Fitting an antibody to an Lrp/AsnC family regulator

A leucine on a helix, met by both antibody chains, marks this site on the target, an Lrp/AsnC family transcriptional regulator from Chloroflexota. Every structure and binding effect here is computed, not measured.

Target: MDEIDRQIIELLQNDGRLSNAALAEKVGLTTSTVYERVRKLERKGIIKGYVAVVDAEALGKPITAFIRLSVSGLTENYVESKNKVMEIALAEPDVLECHGVAGEDCYVLKVRVASPKELERLIERIRTQASISRSTTNIVLSTFKENTVVIPAVEAWVKVPIR

Starting antibody Fv: VH: QVELVQSGAEVKKPGESLKISCKGSGYIFRRTSIGWVRQAPGKGLEWMGEIKPNSSQTEYSPSFQGQVTISADKSISTAYLQWSSLKASDTAMYYCARSFYYIKMPFYWGQGTLVTVSS VL: DIALTQPASVSGSPGQSITISCTGTSSDDGFDLSRSWYQQHPGKAPKLMIYENRFRKSGVSNRFSGSKSGNTASLTISGLQAEDEADYYCSSKYGGTRDSVFGGGTKLTVL

Structure prediction before any mutation:
Amino acid sequence: MDEIDRQIIELLQNDGRLSNAALAEKVGLTTSTVYERVRKLERKGIIKGYVAVVDAEALGKPITAFIRLSVSGLTENYVESKNKVMEIALAEPDVLECHGVAGEDCYVLKVRVASPKELERLIERIRTQASISRSTTNIVLSTFKENTVVIPAVEAWVKVPIR
Amino acid sequence: QVELVQSGAEVKKPGESLKISCKGSGYIFRRTSIGWVRQAPGKGLEWMGEIKPNSSQTEYSPSFQGQVTISADKSISTAYLQWSSLKASDTAMYYCARSFYYIKMPFYWGQGTLVTVSS
Amino acid sequence: DIALTQPASVSGSPGQSITISCTGTSSDDGFDLSRSWYQQHPGKAPKLMIYENRFRKSGVSNRFSGSKSGNTASLTISGLQAEDEADYYCSSKYGGTRDSVFGGGTKLTVL
Repeated sequence: MDEIDRQIIELLQNDGRLSNAALAEKVGLTTSTVYERVRKLERKGIIKGYVAVVDAEALGKPITAFIRLSVSGLTENYVESKNKVMEIALAEPDVLECHGVAGEDCYVLKVRVASPKELERLIERIRTQASISRSTTNIVLSTFKENTVVIPAVEAWVKVPIR
Repeated sequence: QVELVQSGAEVKKPGESLKISCKGSGYIFRRTSIGWVRQAPGKGLEWMGEIKPNSSQTEYSPSFQGQVTISADKSISTAYLQWSSLKASDTAMYYCARSFYYIKMPFYWGQGTLVTVSS
Repeated sequence: DIALTQPASVSGSPGQSITISCTGTSSDDGFDLSRSWYQQHPGKAPKLMIYENRFRKSGVSNRFSGSKSGNTASLTISGLQAEDEADYYCSSKYGGTRDSVFGGGTKLTVL
């Protein structure tokens, strides 16, 4: 991956609806060359897709919360409980992110829901399906920055095969 | 656990129509994709297409576009695969499978519906 | 187009470890696309074993592990047991508009 690919990625992260012609003009290449470069970035999975960024409050989901979870159990039950939490998070549409974390917590979930009652129901669904020893929920009062753009590190052009 | 339960085996003649069903249970039916996978006798798995039951949005493999119809009735948590005119080459096992929107791979599978088309 | 190539068969003795490969047909195709693995016993529906290259489905034995390097994914079964004898399919996370989402399958025989 070279500097042109970096420029294309930067442009598309800021405006995913740019045409290949518009990209070509901005990077100084032909439209057909840009098409091939973008297609290669997509096939390699560097560009994972294109989505609208939406206002969740306008969609009736004004509450953002972070749910910190610890699972219970001895060695074998512990691993199964962790796998179950991950599967539940994948199934729950209102869970936007699920991260395995270091420290006392096992997972941190970012959620967006319509109401405190819906948040309670979501937590209850998780707890009835997995062995949760501790659950701590932080309701977001204000969001000051929420950014989707990733600036590549100097060495980021080498792909990491393990996720 | 969420289960997918498919309708029973079918024996049909060429030219007949057929609609088979896949009933899900539990809360998440309306928030997942339901896909259909064909397995001809002694052959591998072939993705046919999928539906998002909440929106009725469908996607078909190019190999199956226009050959089958995928639909759903979200009020009874049921997806359908339908042929207007069966061919002998439609003889196969048909599986429904549930995928989550974030993970676009089958997570849960139905038990299968054997469709036999012969004169 | 993404096509996934698996060996037609693999065999091993009880207690051994075996590895089944799954390679995309182009070095650019499927390089970063996630792979999953399914086990299918005769007459049974496929069962998800591994997703997102390496995560085990809840309830799957820890003898099963997955990895991916470049466009080649691997399923490793350690401590091979008789009940592991089955067909194994890899698949790509995203078929998109491609004609194939699944590999051709690998028959595992336990000797």

Numbering is sequential along each chain. At the start, that leucine, target L90, touches VH F100, Y102 and I103 in CDR-H3, plus framework residue VL Y51. Each step mutates the running best, initially this design.

Q: How would you describe the impact of VH Y27H + VL F31N on binding?

A: Negligible, by prediction, so the starting design stays. In CDR-H1, histidine gives up tyrosine's packing against target R125. In CDR-L1, VL 31 grazes target K44 instead of R43. The pose shifts and VL N62 hydrogen-bonds to target E76, perhaps offsetting the loss.

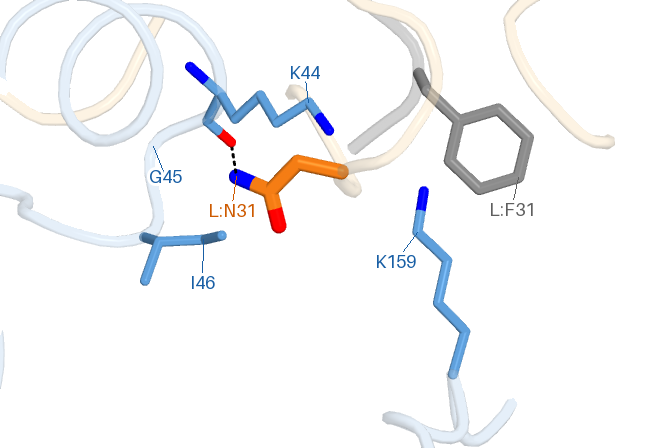
VL F31N near target K44, G45 and I46, with the old side chain gray, the new orange and the target blue. Each close-up shows one of several predicted models, with close polar atoms joined by dashes; the text goes by what most predictions agree on, which may be fewer bonds.

Q: Does VH F100L + VL F55P make the binder stick better?

A: No, predicted binding is far worse. The phenylalanines lie against target L90 and A91 (VH) and M86 (VL), and without them no reliable pose emerges. Lost ring surface, or proline distorting CDR-L2, could be responsible.

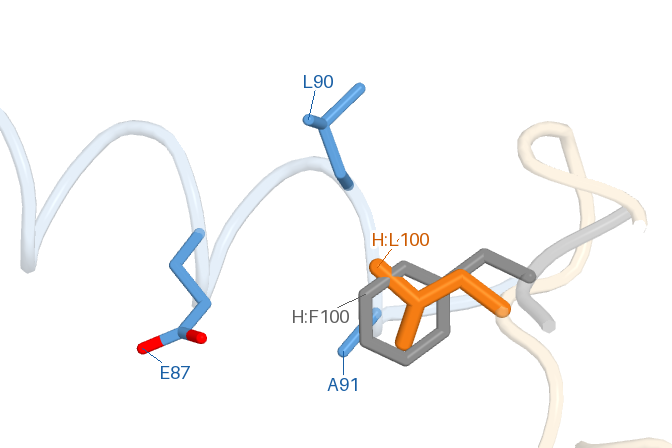
VH F100L beside target E87, L90 and A91.

Q: Does the VH R31V + VH F100Y variant show enhanced affinity over the running best?

A: Yes, predicted affinity is enhanced, and both mutations carry forward. In CDR-H1, valine keeps arginine's contact with target P93 and adds A91, plausibly suiting this small nonpolar patch. Tyrosine keeps a ring against target L90 and A91. The pose shifts, and VL K57 stops packing against target E87. Neither mutation can take sole credit.

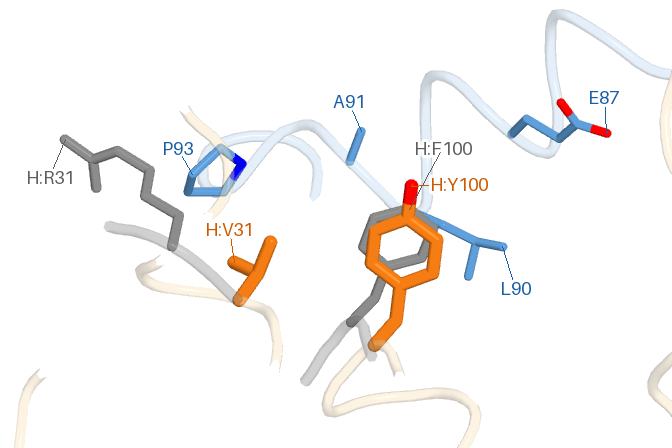
VH R31V + VH F100Y with target L90, A91 and P93.

Q: Is the interaction likely to be reinforced by VH Y100S + VL D32G?

A: No, it is predicted to be severely undermined, with no dependable pose. Serine probably cannot cover target L90 and A91 as tyrosine does. VL D32 only brushes target K44, although glycine might also loosen CDR-L1.

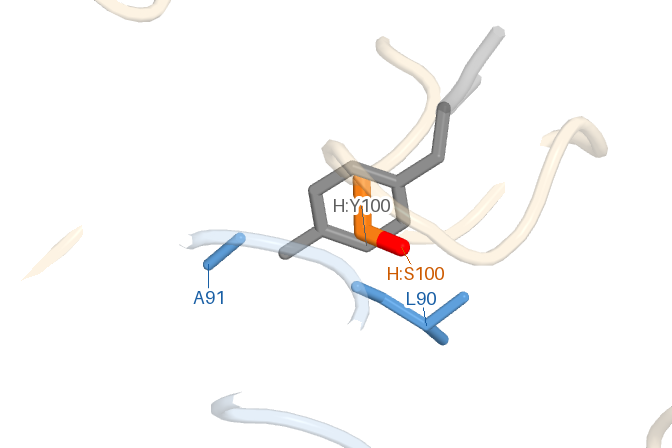
VH Y100S laid onto the earlier pose, by target L90 and A91.

Q: What impact does VH I28N + VL D32E have on binding?

A: A positive one, as modelled, making this the running best. VH 28 trades a glancing touch on target A91 for packing against P93. VL 32, previously just brushing target K44, now rests against K44 and G45 and forms a backbone-to-backbone hydrogen bond with K44. Closer fit at either spot may explain the gain.

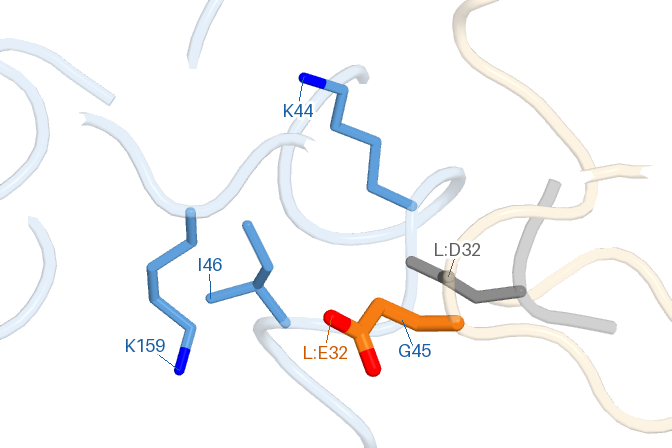
VL D32E with target K44, G45 and I46.

Q: In your view, does VL G96V make the binder hold on better?

A: Yes, it improves predicted binding and is kept. Glycine in CDR-L3 scarcely reaches target E42 and R43, whereas valine settles against E42, G49 and Y50. This lone mutation earns the credit, probably because its branched nonpolar side chain fills space beside the target loop.

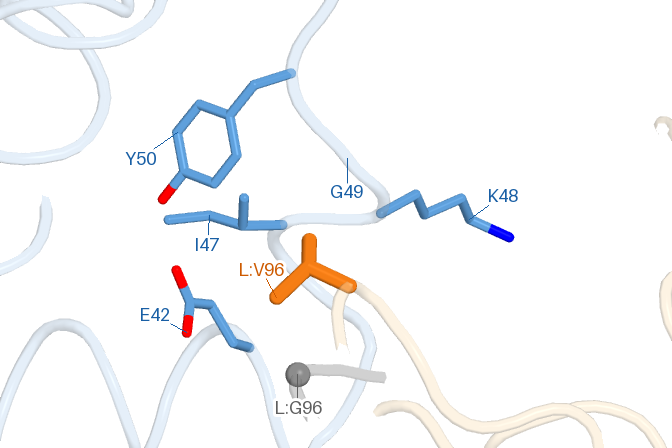
VL G96V among target E42, G49 and Y50.

Q: Does VH I103V + VL G95R enhance affinity over the running best?

A: No, computed affinity is greatly diminished. The shorter valine loses target L90, while VL 95 goes from skimming target E42 to lying against K48. VL L33 gains target G45, but VH N28 leaves target P93 and VH Y102 leaves L90. Arginine's bulk may be displacing VH.

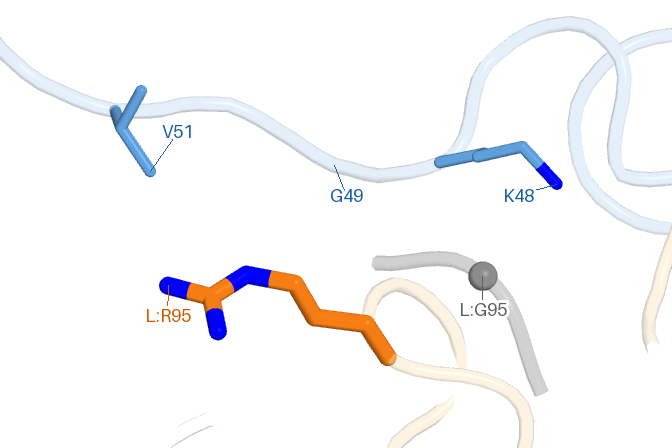
VL G95R near target K48, G49 and V51, with the old binder laid onto the new pose.

Q: Is VH Y102Q + VL E32V likely to reinforce the interaction?

A: No, it is expected to undermine it. Glutamine only grazes target L90, where tyrosine packs, and VL Y51 loses L90 too. VL 32 swaps what is by now a faint touch on target K44 for packing against G45, and VL K57 gains a salt bridge with target E87. Uncovering the leucine seems to outweigh these gains.

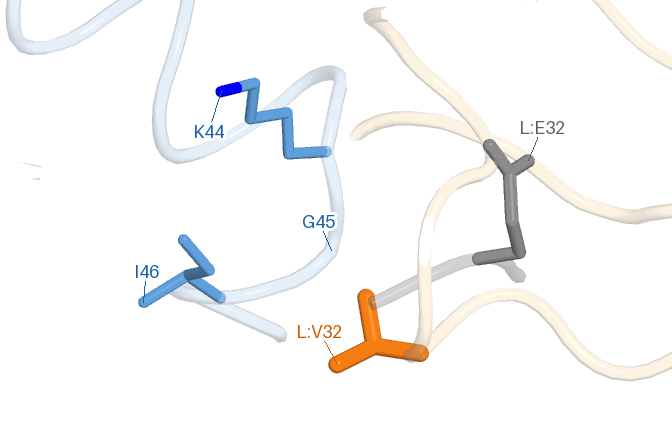
VL E32V beside target K44, G45 and I46.

Q: How would you describe the effect of VH R30S + VL G95R?

A: Strongly negative for predicted binding. VH 30 has no lasting target contact either way. VL R95 again meets target K48, while VH N28 loses target P93 and VH F107 loses target E87. Suspicion falls on placing a large cation beside lysine, though VH R30S could act indirectly.

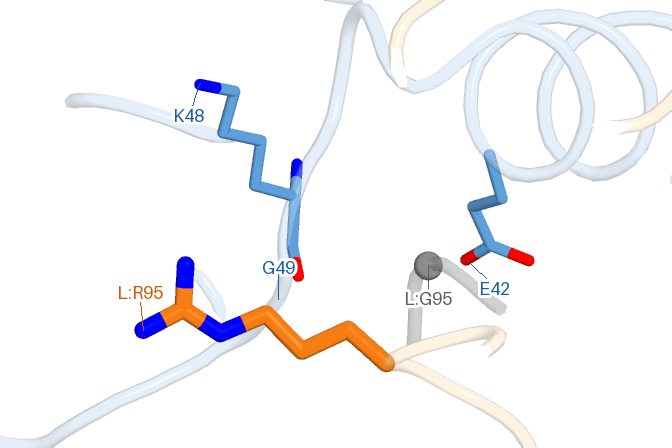
VL G95R with target E42, K48 and G49.

Q: Would the binder stick better with VH I103V + VL R56Q?

A: No, modelled binding is worse. Valine retains target L90 this time, and VL 56 keeps its backbone hydrogen bond to target N83. VH Y102 even gains a hydrogen bond to the target L90 backbone. The cost may lie in VH N28 losing target P93.

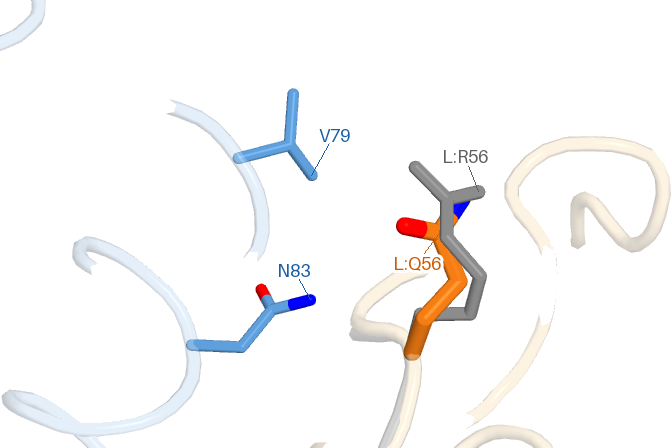
VL R56Q near target V79 and N83.

Q: Does the VH Y100M + VL F31N variant have higher affinity than the running best?

A: No, predicted affinity is much lower, and the pose is uncertain. One ring is removed from target L90 and A91, and another from target I46, where VL F31 now rests. Either loss could matter, since the earlier tolerance of VL F31N involves a design without that I46 packing.

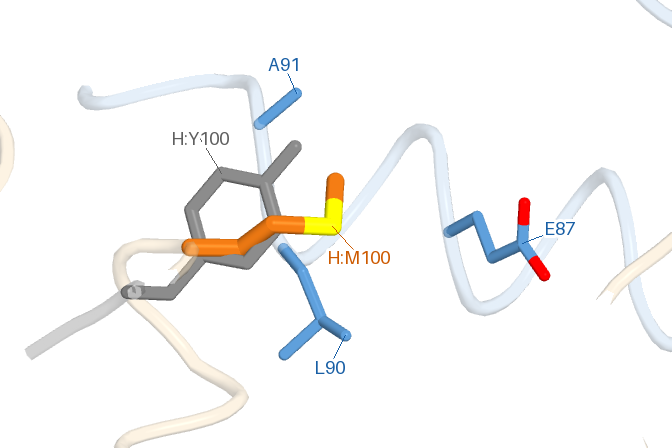
VH Y100M laid onto the earlier pose, by target E87, L90 and A91.

Q: Is the interaction likely to be strengthened by VH Y100I + VL S26L?

A: No, it is predicted to weaken. VL 26 makes no stable contact before or after. Isoleucine still meets target L90 and A91, but the pose shifts. VH Y101 gains target A91 and P93, and VH Y102 a backbone hydrogen bond with L90, while VH N28, VH F107 and VL V96 lose target P93, L90 and E42, respectively. A flat ring at VH 100 may seat the whole interface better.

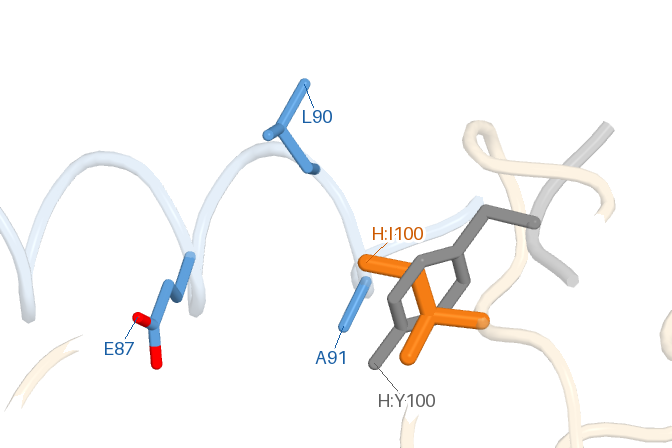
VH Y100I with target E87, L90 and A91.

Q: What is the impact of VL F55Y + VL G95R on binding?

A: Negative, the prediction says. Tyrosine preserves phenylalanine's packing against target M86, while arginine again exchanges a slight touch on target E42 for K48. Like charges meeting is a plausible cause, although VL G95R is never tested alone.

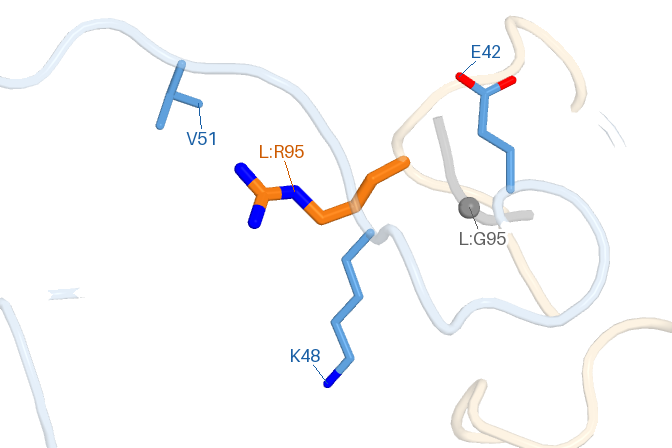
VL G95R beside target E42, K48 and V51.

Q: Does VH N28L + VL F55I help the binder stick?

A: No, it makes computed binding worse. Leucine contacts target A91 instead of P93, although VH Y27 picks up P93 and a hydrogen bond to target E92. Isoleucine keeps target M86, without a ring. These contacts do not clearly explain the decline.

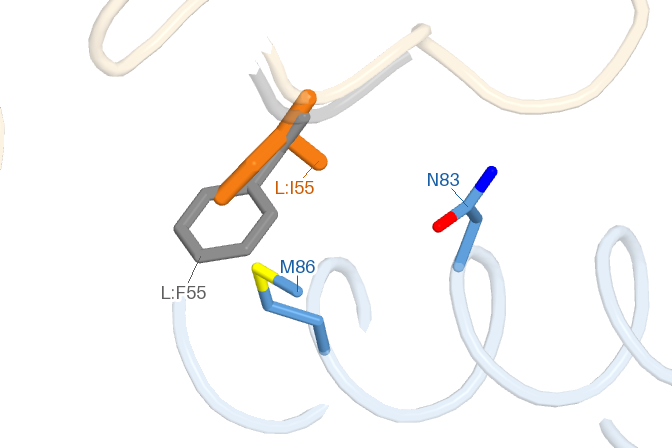
VL F55I near target N83 and M86.

The overall best carries VH I28N + VH R31V + VH F100Y + VL D32E + VL G96V. It is predicted to bind far better than the start, with moderate confidence in its modelled interface.

Final design: VH: QVELVQSGAEVKKPGESLKISCKGSGYNFRVTSIGWVRQAPGKGLEWMGEIKPNSSQTEYSPSFQGQVTISADKSISTAYLQWSSLKASDTAMYYCARSYYYIKMPFYWGQGTLVTVSS VL: DIALTQPASVSGSPGQSITISCTGTSSDDGFELSRSWYQQHPGKAPKLMIYENRFRKSGVSNRFSGSKSGNTASLTISGLQAEDEADYYCSSKYGVTRDSVFGGGTKLTVL

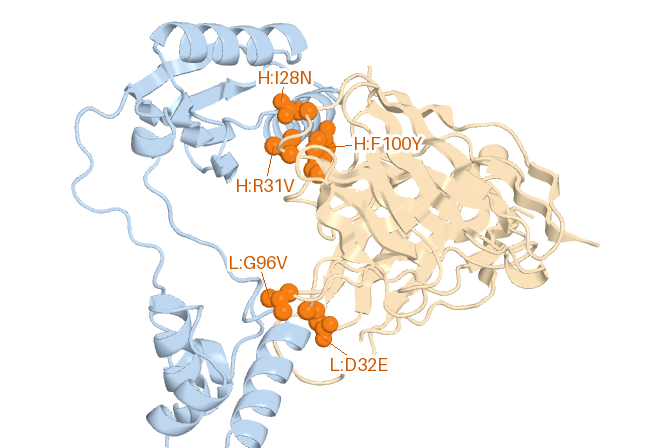
The final complex, with the target pale blue, the binder pale orange and side chains that differ from the start as orange spheres.

The predictions favor a nonpolar, largely aromatic cover over target L90, built from VH Y100, Y102, I103 and F107 with VL Y51. Beside it, they favor compact residues: VH V31 against target A91 and P93, and VH N28 against P93. VL F55 covers target M86, while VL R56, S58 and G59 supply hydrogen bonds, mostly through backbone, to target N83, E87 and E80. On the other patch, VL F31 meets target I46, and VL V96, the only individually demonstrated gain, fits against target E42, G49 and Y50.

The cautions all come from paired mutations, so they are less certain. The predictions argue against removing the ring at VH 100, VH 102 or VL 55, shortening VH I103, pulling VH N28 off target P93, or replacing VL G95 with arginine beside target K48.